# Minibinder design against a cytoplasmic protein

Target, a cytoplasmic protein: MEYSQEMKNRLKRLEGQVRGVIRMMEEEKHCKDVVTQLSAVRSAVDRAMGYIVAKNLESCIREANEEGRNAEEAIQEAVNMIVKSR

Starting binder: MDIEKIVEKLLRLIRSGNEEELKEFLTVFIQAAGDIEDEEVLDEIFNRLKKVVRKEIKKEKDKKAKKFLKLVLKILEKAHKTLKKELKASQ

Structure prediction before any mutation:
């Protein structure tokens, strides 16, 4: 699958968020604040996976529409990815 | 999870003809359905959605739109089977 620069940029932003959590720990921030920020990181990961999965589903639909060959396998692969992304 | 609200939203999206929004709906729905632990609930919601899509396929006159709805049905069928398999494996 070809990954866009936008998808890679989402992961770069997520990397910064993780670094931010480490900094909060080094600054001895209250655990409640650290956990809240970690929850935000988890949500960002979920959104990144959802974005990737949605783009993959679009590609599978396009390929099935254009080729007509073995659409069943492409659809199953997309479904597996959606199920795994939770 | 409110089955009736999910069915209503699916119908609205199908009738709008907005394929992109329908694809996003399917992705979000299947992700959420992965958290269903009750096999009877899982079967009930997927069977309701499949029935809705089958009915809309019969009514659809546009060849391209009909093909897309058949793809939607196929996605629901495979997701249902995959999630049931995972549910049994986790018991």
């Amino acid at each position: 699958m070809e990954y866009s620069q936008e998808m890679k940029n989402r992961l770069k932003r997520l990397e910064g968020q993780v670094r931010g959590v480490i900094r909060m720990m080094e600054e001895e921030k209250h655990c409640k604040d650290v956990v809240t920020q970690l929850s935000a990181v988890r949500s960002a990961v979920d959104r990144a996976m959802g974005y990737i999965v949605a783009k993959n589903l679009e590609s599978c639909i396009r390929e099935a529409n254009e080729e007509g060959r073995n659409a069943e396998e492409a659809i199953q692969e997309a479904v597996n990815m959606i199920v795994k992304s939770r | 999870m409110d089955i009736e609200k999910i069915v209503e939203k699916l119908l609205r999206l199908i009738r709008s003809g907005n394929e992109e929004e329908l694809k996003e709906f399917l992705t979000v729905f299947i992700q959420a359905a992965g958290d269903i632990e009750d096999e009877e609930v899982l079967d009930e919601i997927f069977n309701r959605l499949k029935k809705v899509v089958r009915k809309e396929i019969k009514k659809e006159k546009d060849k391209k739109a009909k093909k897309f709805l058949k793809l939607v049905l196929k996605i629901l069928e495979k997701a249902h089977k995959t999630l049931k398999k995972e549910l049994k494996a986790s018991q």

All structures and changes in binding described here were computed, not measured.

## 1. Q31->K

Q31, on binder helix 2, hydrogen-bonded to target S85. With lysine there, predicted affinity was essentially unchanged, and the starting design remained the template. K31 formed a salt bridge with target D46 and lay against M49, apparently trading one polar contact for another of similar value.

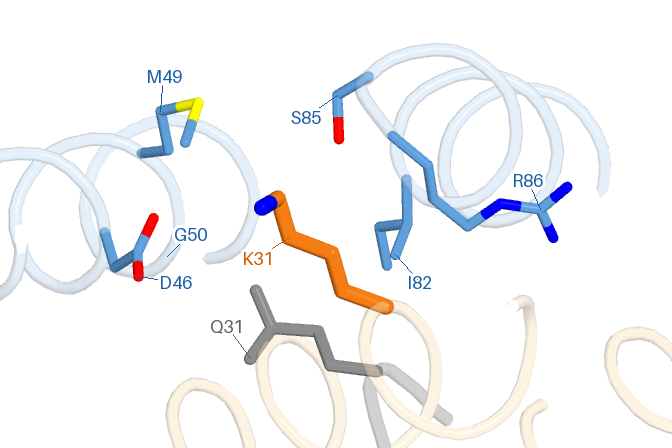
Q31->K near target D46, M49 and S85, with the old side chain gray, the new one orange and target residues blue. Dashes in these pictures mark polar contacts in a single prediction; the text goes by what most predictions agree on, which may be fewer bonds.

## 2. K23->H

Binder K23, also on helix 2, rested on target L57 and I61. The histidine variant ranked level with the template and was not kept. H23 touched target A54 instead, while binder E24 paired with target R10 and binder E20 met target Y51, all without net benefit.

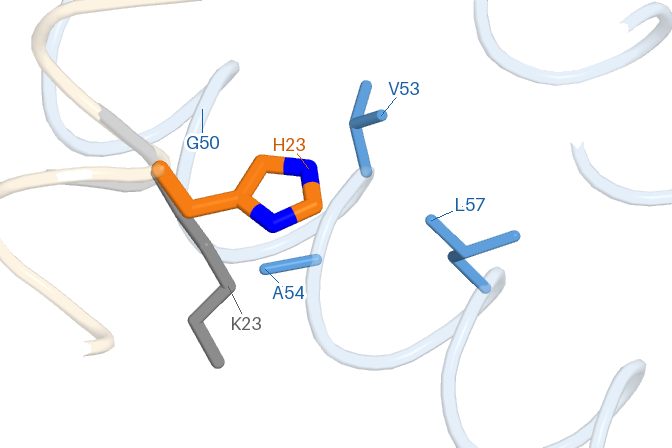
K23->H near target A54 and L57, with the old binder laid onto the new pose.

## 3. K23->L

The same lysine, lying on target L57 and I61, became leucine. This was predicted to boost binding, and the variant became the template. L23 touched target A54, and binder E24 reached target R10 and G50. Histidine had produced much the same contacts, so the gain may reflect leucine's better match to a nonpolar surface and its preference for helices.

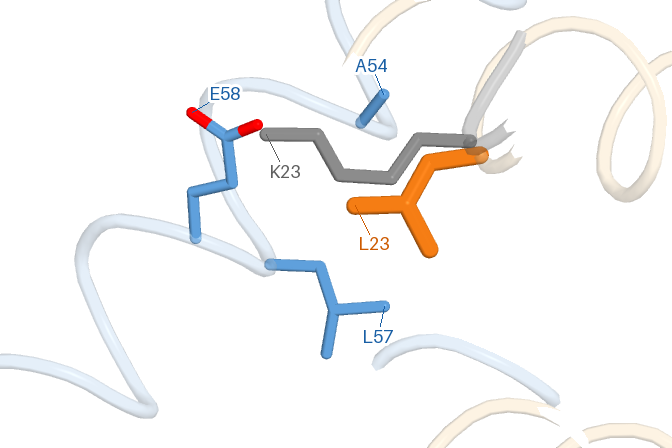
K23->L near target A54, L57 and E58, with the old binder laid onto the new pose.

## 4. K78->I

On binder helix 4, K78 lay along target E72, I75 and Q76, forming a salt bridge with E72. Isoleucine was predicted to be tolerated, but brought no gain and was dropped. It added contact with target V79, while both salt bridges to E72, from binder positions 74 and 78, disappeared. Extra nonpolar packing may have offset their loss.

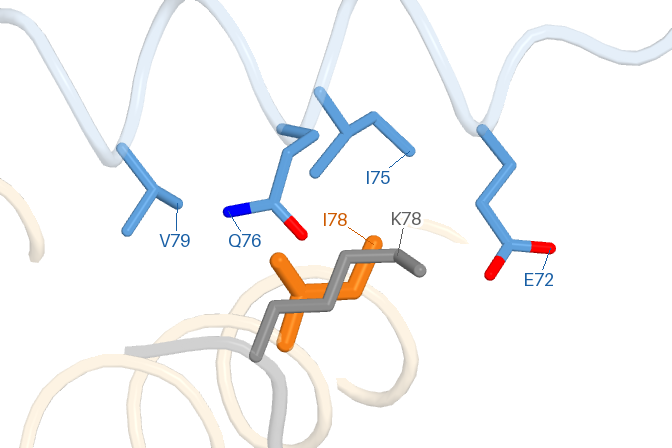
K78->I beside target E72, I75, Q76 and V79.

## 5. V28->A/A79->W

Binder V28 touched target D46, and binder A79 only grazed target V79. The double mutant ranked far lower and was discarded. No reliable bound structure emerged, so contacts cannot explain the result. Tryptophan may have been too bulky between the helices, but the trimming of V28 could also have contributed.

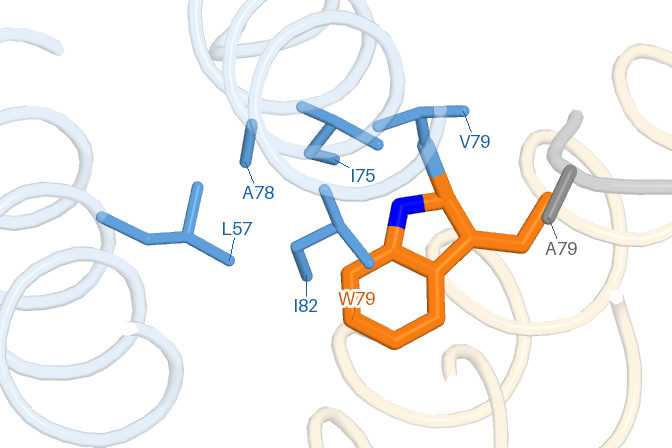
A79->W near target L57, I75, A78, V79 and I82.

## 6. E20->D/A79->G

Binder E20 touched target Y51 and K55, hydrogen-bonding to the tyrosine, and sat near the like-charged target E6. Binder A79 skimmed target V79. Predicted affinity held steady, as did the template. D20 formed a salt bridge with target K55 but approached the acidic E58, so attraction and repulsion may have balanced. G79 made as little contact as alanine had.

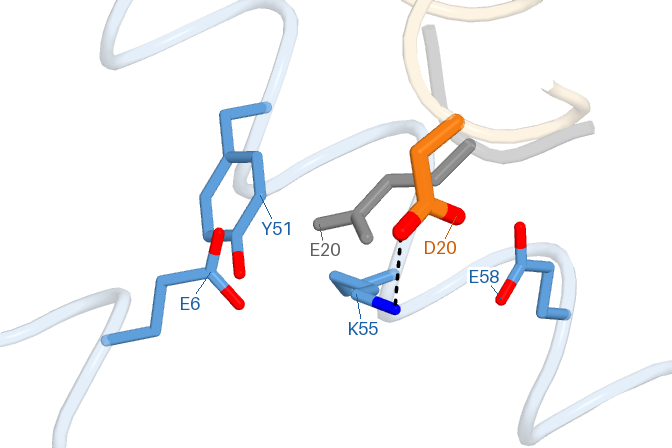
E20->D among target E6, Y51, K55 and E58.

## 7. T27->F

Binder T27, in the middle of helix 2, contacted target G50 and I82. With phenylalanine the modelled interface improved greatly, giving a new template. The ring reached target V53, A54, L57, A78 and I82, and binder A79 and T82 settled against target V79. Phenylalanine probably filled a hydrophobic pocket that the small, partly polar threonine had left mostly empty.

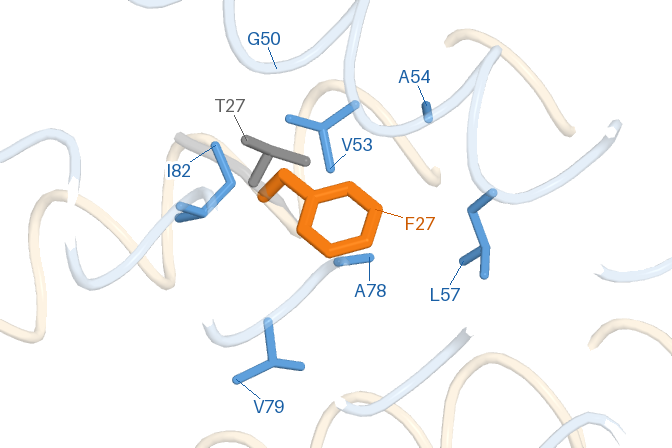
T27->F among target G50, V53, A54, L57, A78, V79 and I82.

## 8. E24->Q/I75->V

Binder E24 formed a salt bridge with target R10 and touched Y51, while binder I75 rested on target L57. Together the mutations were predicted to diminish binding sharply, and neither was kept. Neutral Q24 lost the salt bridge, and the shorter V75 hardly reached the target. Binder F27 also shifted from target A54, L57 and A78 toward M49 and G50. The pair may have unseated the ring, though their separate effects are unknown.

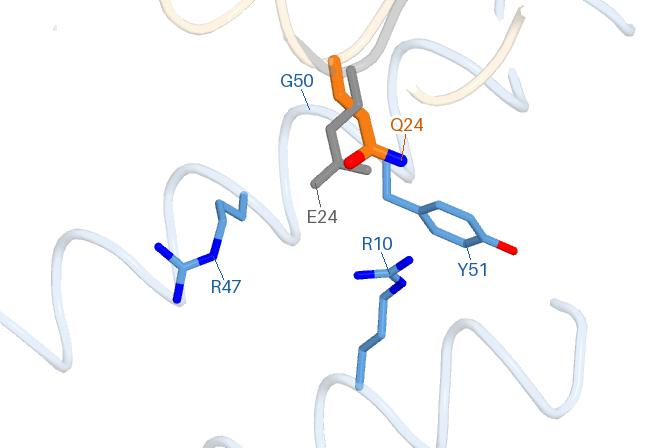
E24->Q near target R10, R47, G50 and Y51.

## 9. F27->V

Binder F27, surrounded by target V53, A54, L57, A78 and I82, became valine. Predicted affinity was much lower, so phenylalanine stayed. V27 reached only target G50, V53 and I82, and other binder contacts with target R47 and V79 vanished. Being nonpolar was evidently not enough here, and the pocket seemed to need a large side chain.

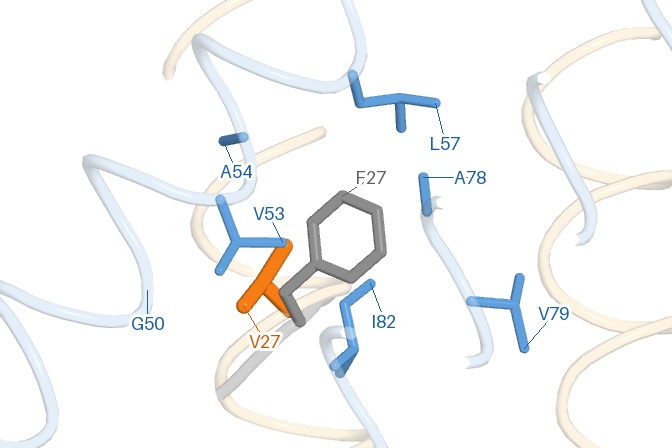
F27->V among target V53, A54, L57, A78 and I82.

## 10. F27->V/I30->W

The same valine replaced the pocket-filling F27, while tryptophan replaced binder I30, which leaned on target I82. The combination was predicted to be severely damaging and was set aside. Its binding mode was too uncertain to assign contacts. Extra bulk one turn away did not make up for the missing ring, but since F27->V alone had ranked far lower, tryptophan itself could not be judged.

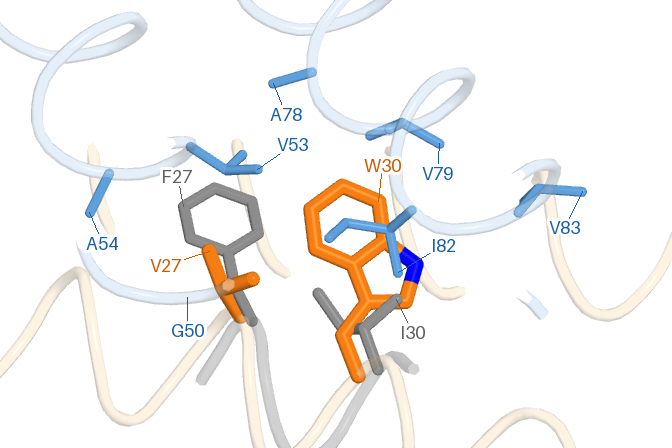
F27->V/I30->W near target V53, A54, V79, I82 and V83.

## 11. K78->A/A79->G

Binder K78 still paired with target E72 and lay along I75 and Q76, and binder A79 now pressed on target V79. This variant ranked higher and became the template. Both new residues made only marginal contact, but binder F27 extended its reach to target V79. Smaller side chains may have let the target settle around the ring, although the contacts do not clearly explain the gain. Neither mutation was tested alone.

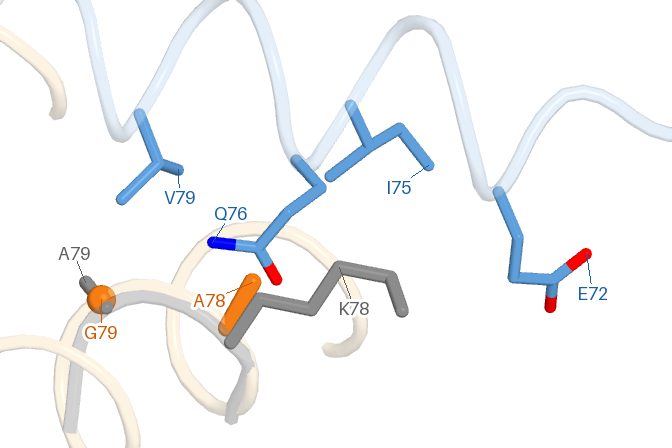
K78->A/A79->G opposite target E72, I75, Q76 and V79.

## 12. V28->D/T82->N

Binder V28 now touched target R47. Binder T82 hydrogen-bonded to target Q76 and contacted V79 and V83. The modelled interface deteriorated markedly, and the template was retained. D28 scarcely met target D46 or R47, and N82 kept only the contact with target V79. An acid beside D46, or the loss of threonine's hydrogen bond and methyl group, could each have been responsible.

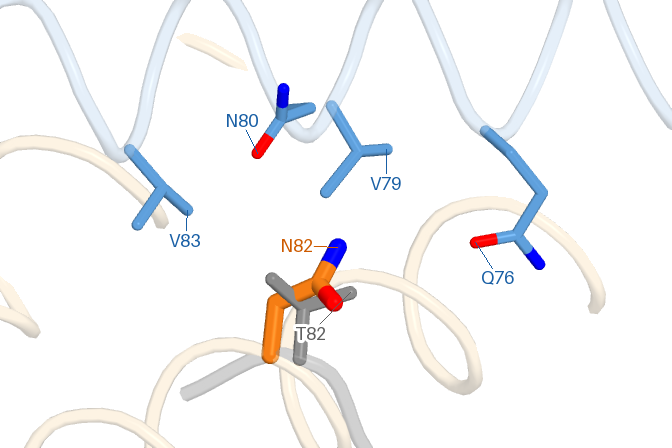
T82->N near target Q76, V79, N80 and V83.

## 13. D35->A

Binder D35, on helix 2, brushed target R86 at the end of the target chain. Alanine left predicted affinity about the same and was not adopted. It was equally peripheral, suggesting that this position contributed little in this template.

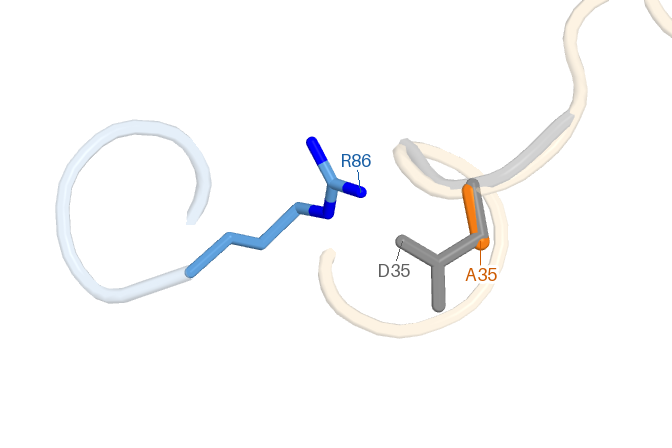
D35->A beside target R86.

## 14. F27->T/K74->S

Binder F27 filled its pocket, now including target V79, while binder K74 paired with target E72 and touched target I75. The variant ranked far below the template and was abandoned. T27 reached just target G50, V53 and I82, and S74 lost the salt bridge and most of its packing. Given variants 7 and 9, removing the ring was probably the main cost, though serine's share was not isolated.

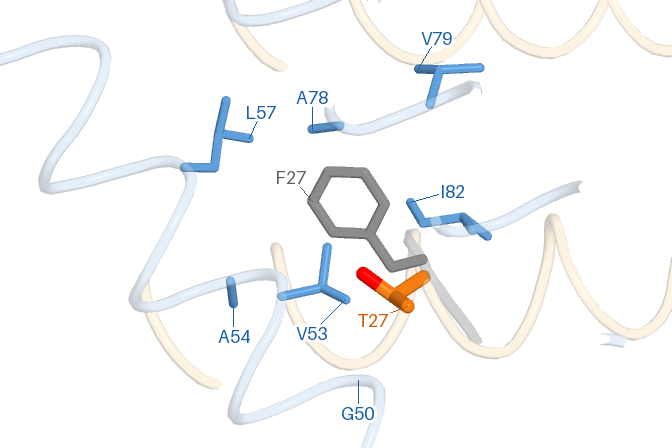
F27->T among target G50, V53, A54, L57, A78, V79 and I82.

## 15. A32->R

Binder A32, on helix 2, had no consistent contact with the target. Arginine was predicted to be neutral, and the template stayed as it was. The longer side chain found no lasting partner either, which probably explains the lack of effect.

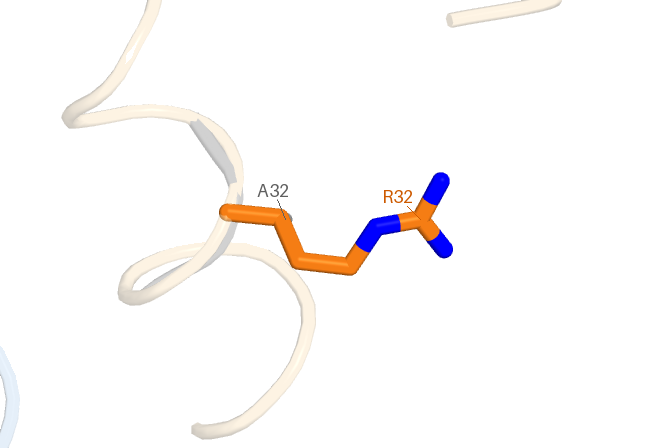
A32->R, with no target residue close enough to be drawn.

## 16. Q31->K/A32->R

Binder Q31 touched target D46 and I82 and hydrogen-bonded to S85, whereas binder A32 remained out of contact. The pair was predicted to be advantageous and was carried into the template. Both new residues formed salt bridges with target D46. K31 also kept the contact with target I82 and hydrogen-bonded to both the side chain and backbone of S85.

Each mutation had been neutral alone, so they may have cooperated around the aspartate. However, Q31->K had been tested only on the starting design, and the intervening mutations might instead have positioned the lysine better.

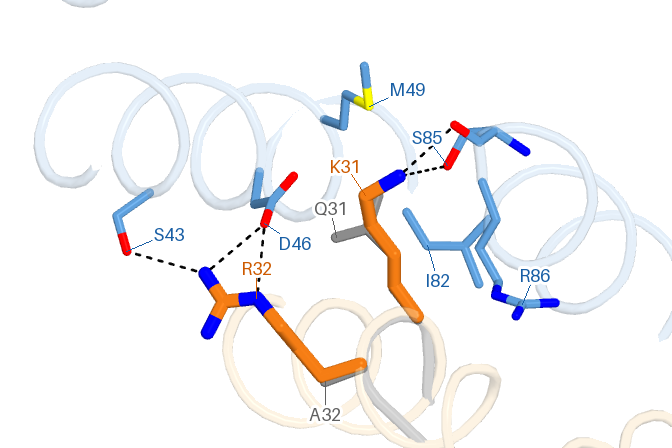
Q31->K/A32->R near target D46, I82, S85 and R86.

## 17. E20->N/K74->R

Binder E20 formed a salt bridge with target K55 but lay near the acidic E6 and E58. Binder K74 rested on target I75. The ranking hardly moved, and the mutations were not kept. N20 still touched target K55 and R74 still touched target I75, while binder K31 lost its salt bridge to target D46. Removing the charge at position 20 probably gave up attraction and repulsion together.

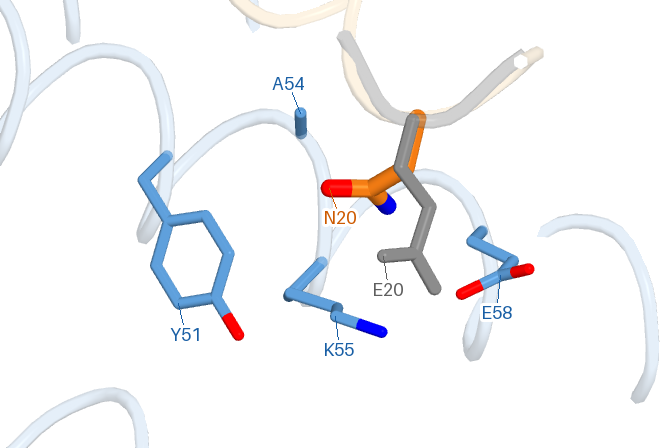
E20->N near target Y51, A54, K55 and E58.

## The final design and what the target favors

Variant 16 was the best overall, carrying K23->L/T27->F/Q31->K/A32->R/K78->A/A79->G. It ranked far higher than the starting design and had a confidently predicted interface.

Final binder: MDIEKIVEKLLRLIRSGNEEELLEFLFVFIKRAGDIEDEEVLDEIFNRLKKVVRKEIKKEKDKKAKKFLKLVLKILEAGHKTLKKELKASQ

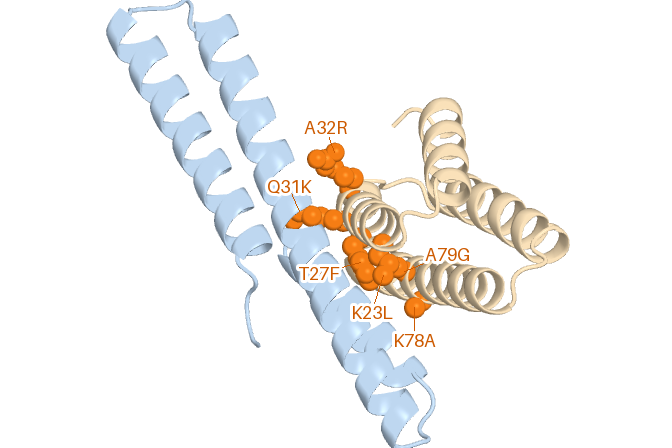
The final complex, with the target pale blue, the binder pale orange and side chains that differ from the start as orange spheres.

Above all, the predictions favored a large hydrophobic side chain at binder position 27, where phenylalanine filled the pocket formed by target V53, A54, L57, A78, V79 and I82. Leucine was preferred to lysine or histidine at binder position 23. Binder I30, L71, I75 and L83 completed the nonpolar face, though their individual contributions were not tested. Small residues at binder positions 78 and 79 were favored as a pair.

Around this core, the models favored basic residues at binder positions 31 and 32 together, facing target D46. The best design also kept binder E24 paired with target R10, binder T82 hydrogen-bonded to target Q76, and acidic residues near target R86. Binder positions 20 and 35 accepted the substitutions tried, and salt bridges to target E72 appeared dispensable.

The clearest thing to avoid was a small side chain at binder position 27. The predictions also strongly disfavored V28->A/A79->W, E24->Q/I75->V and V28->D/T82->N, without showing which member of each pair was responsible.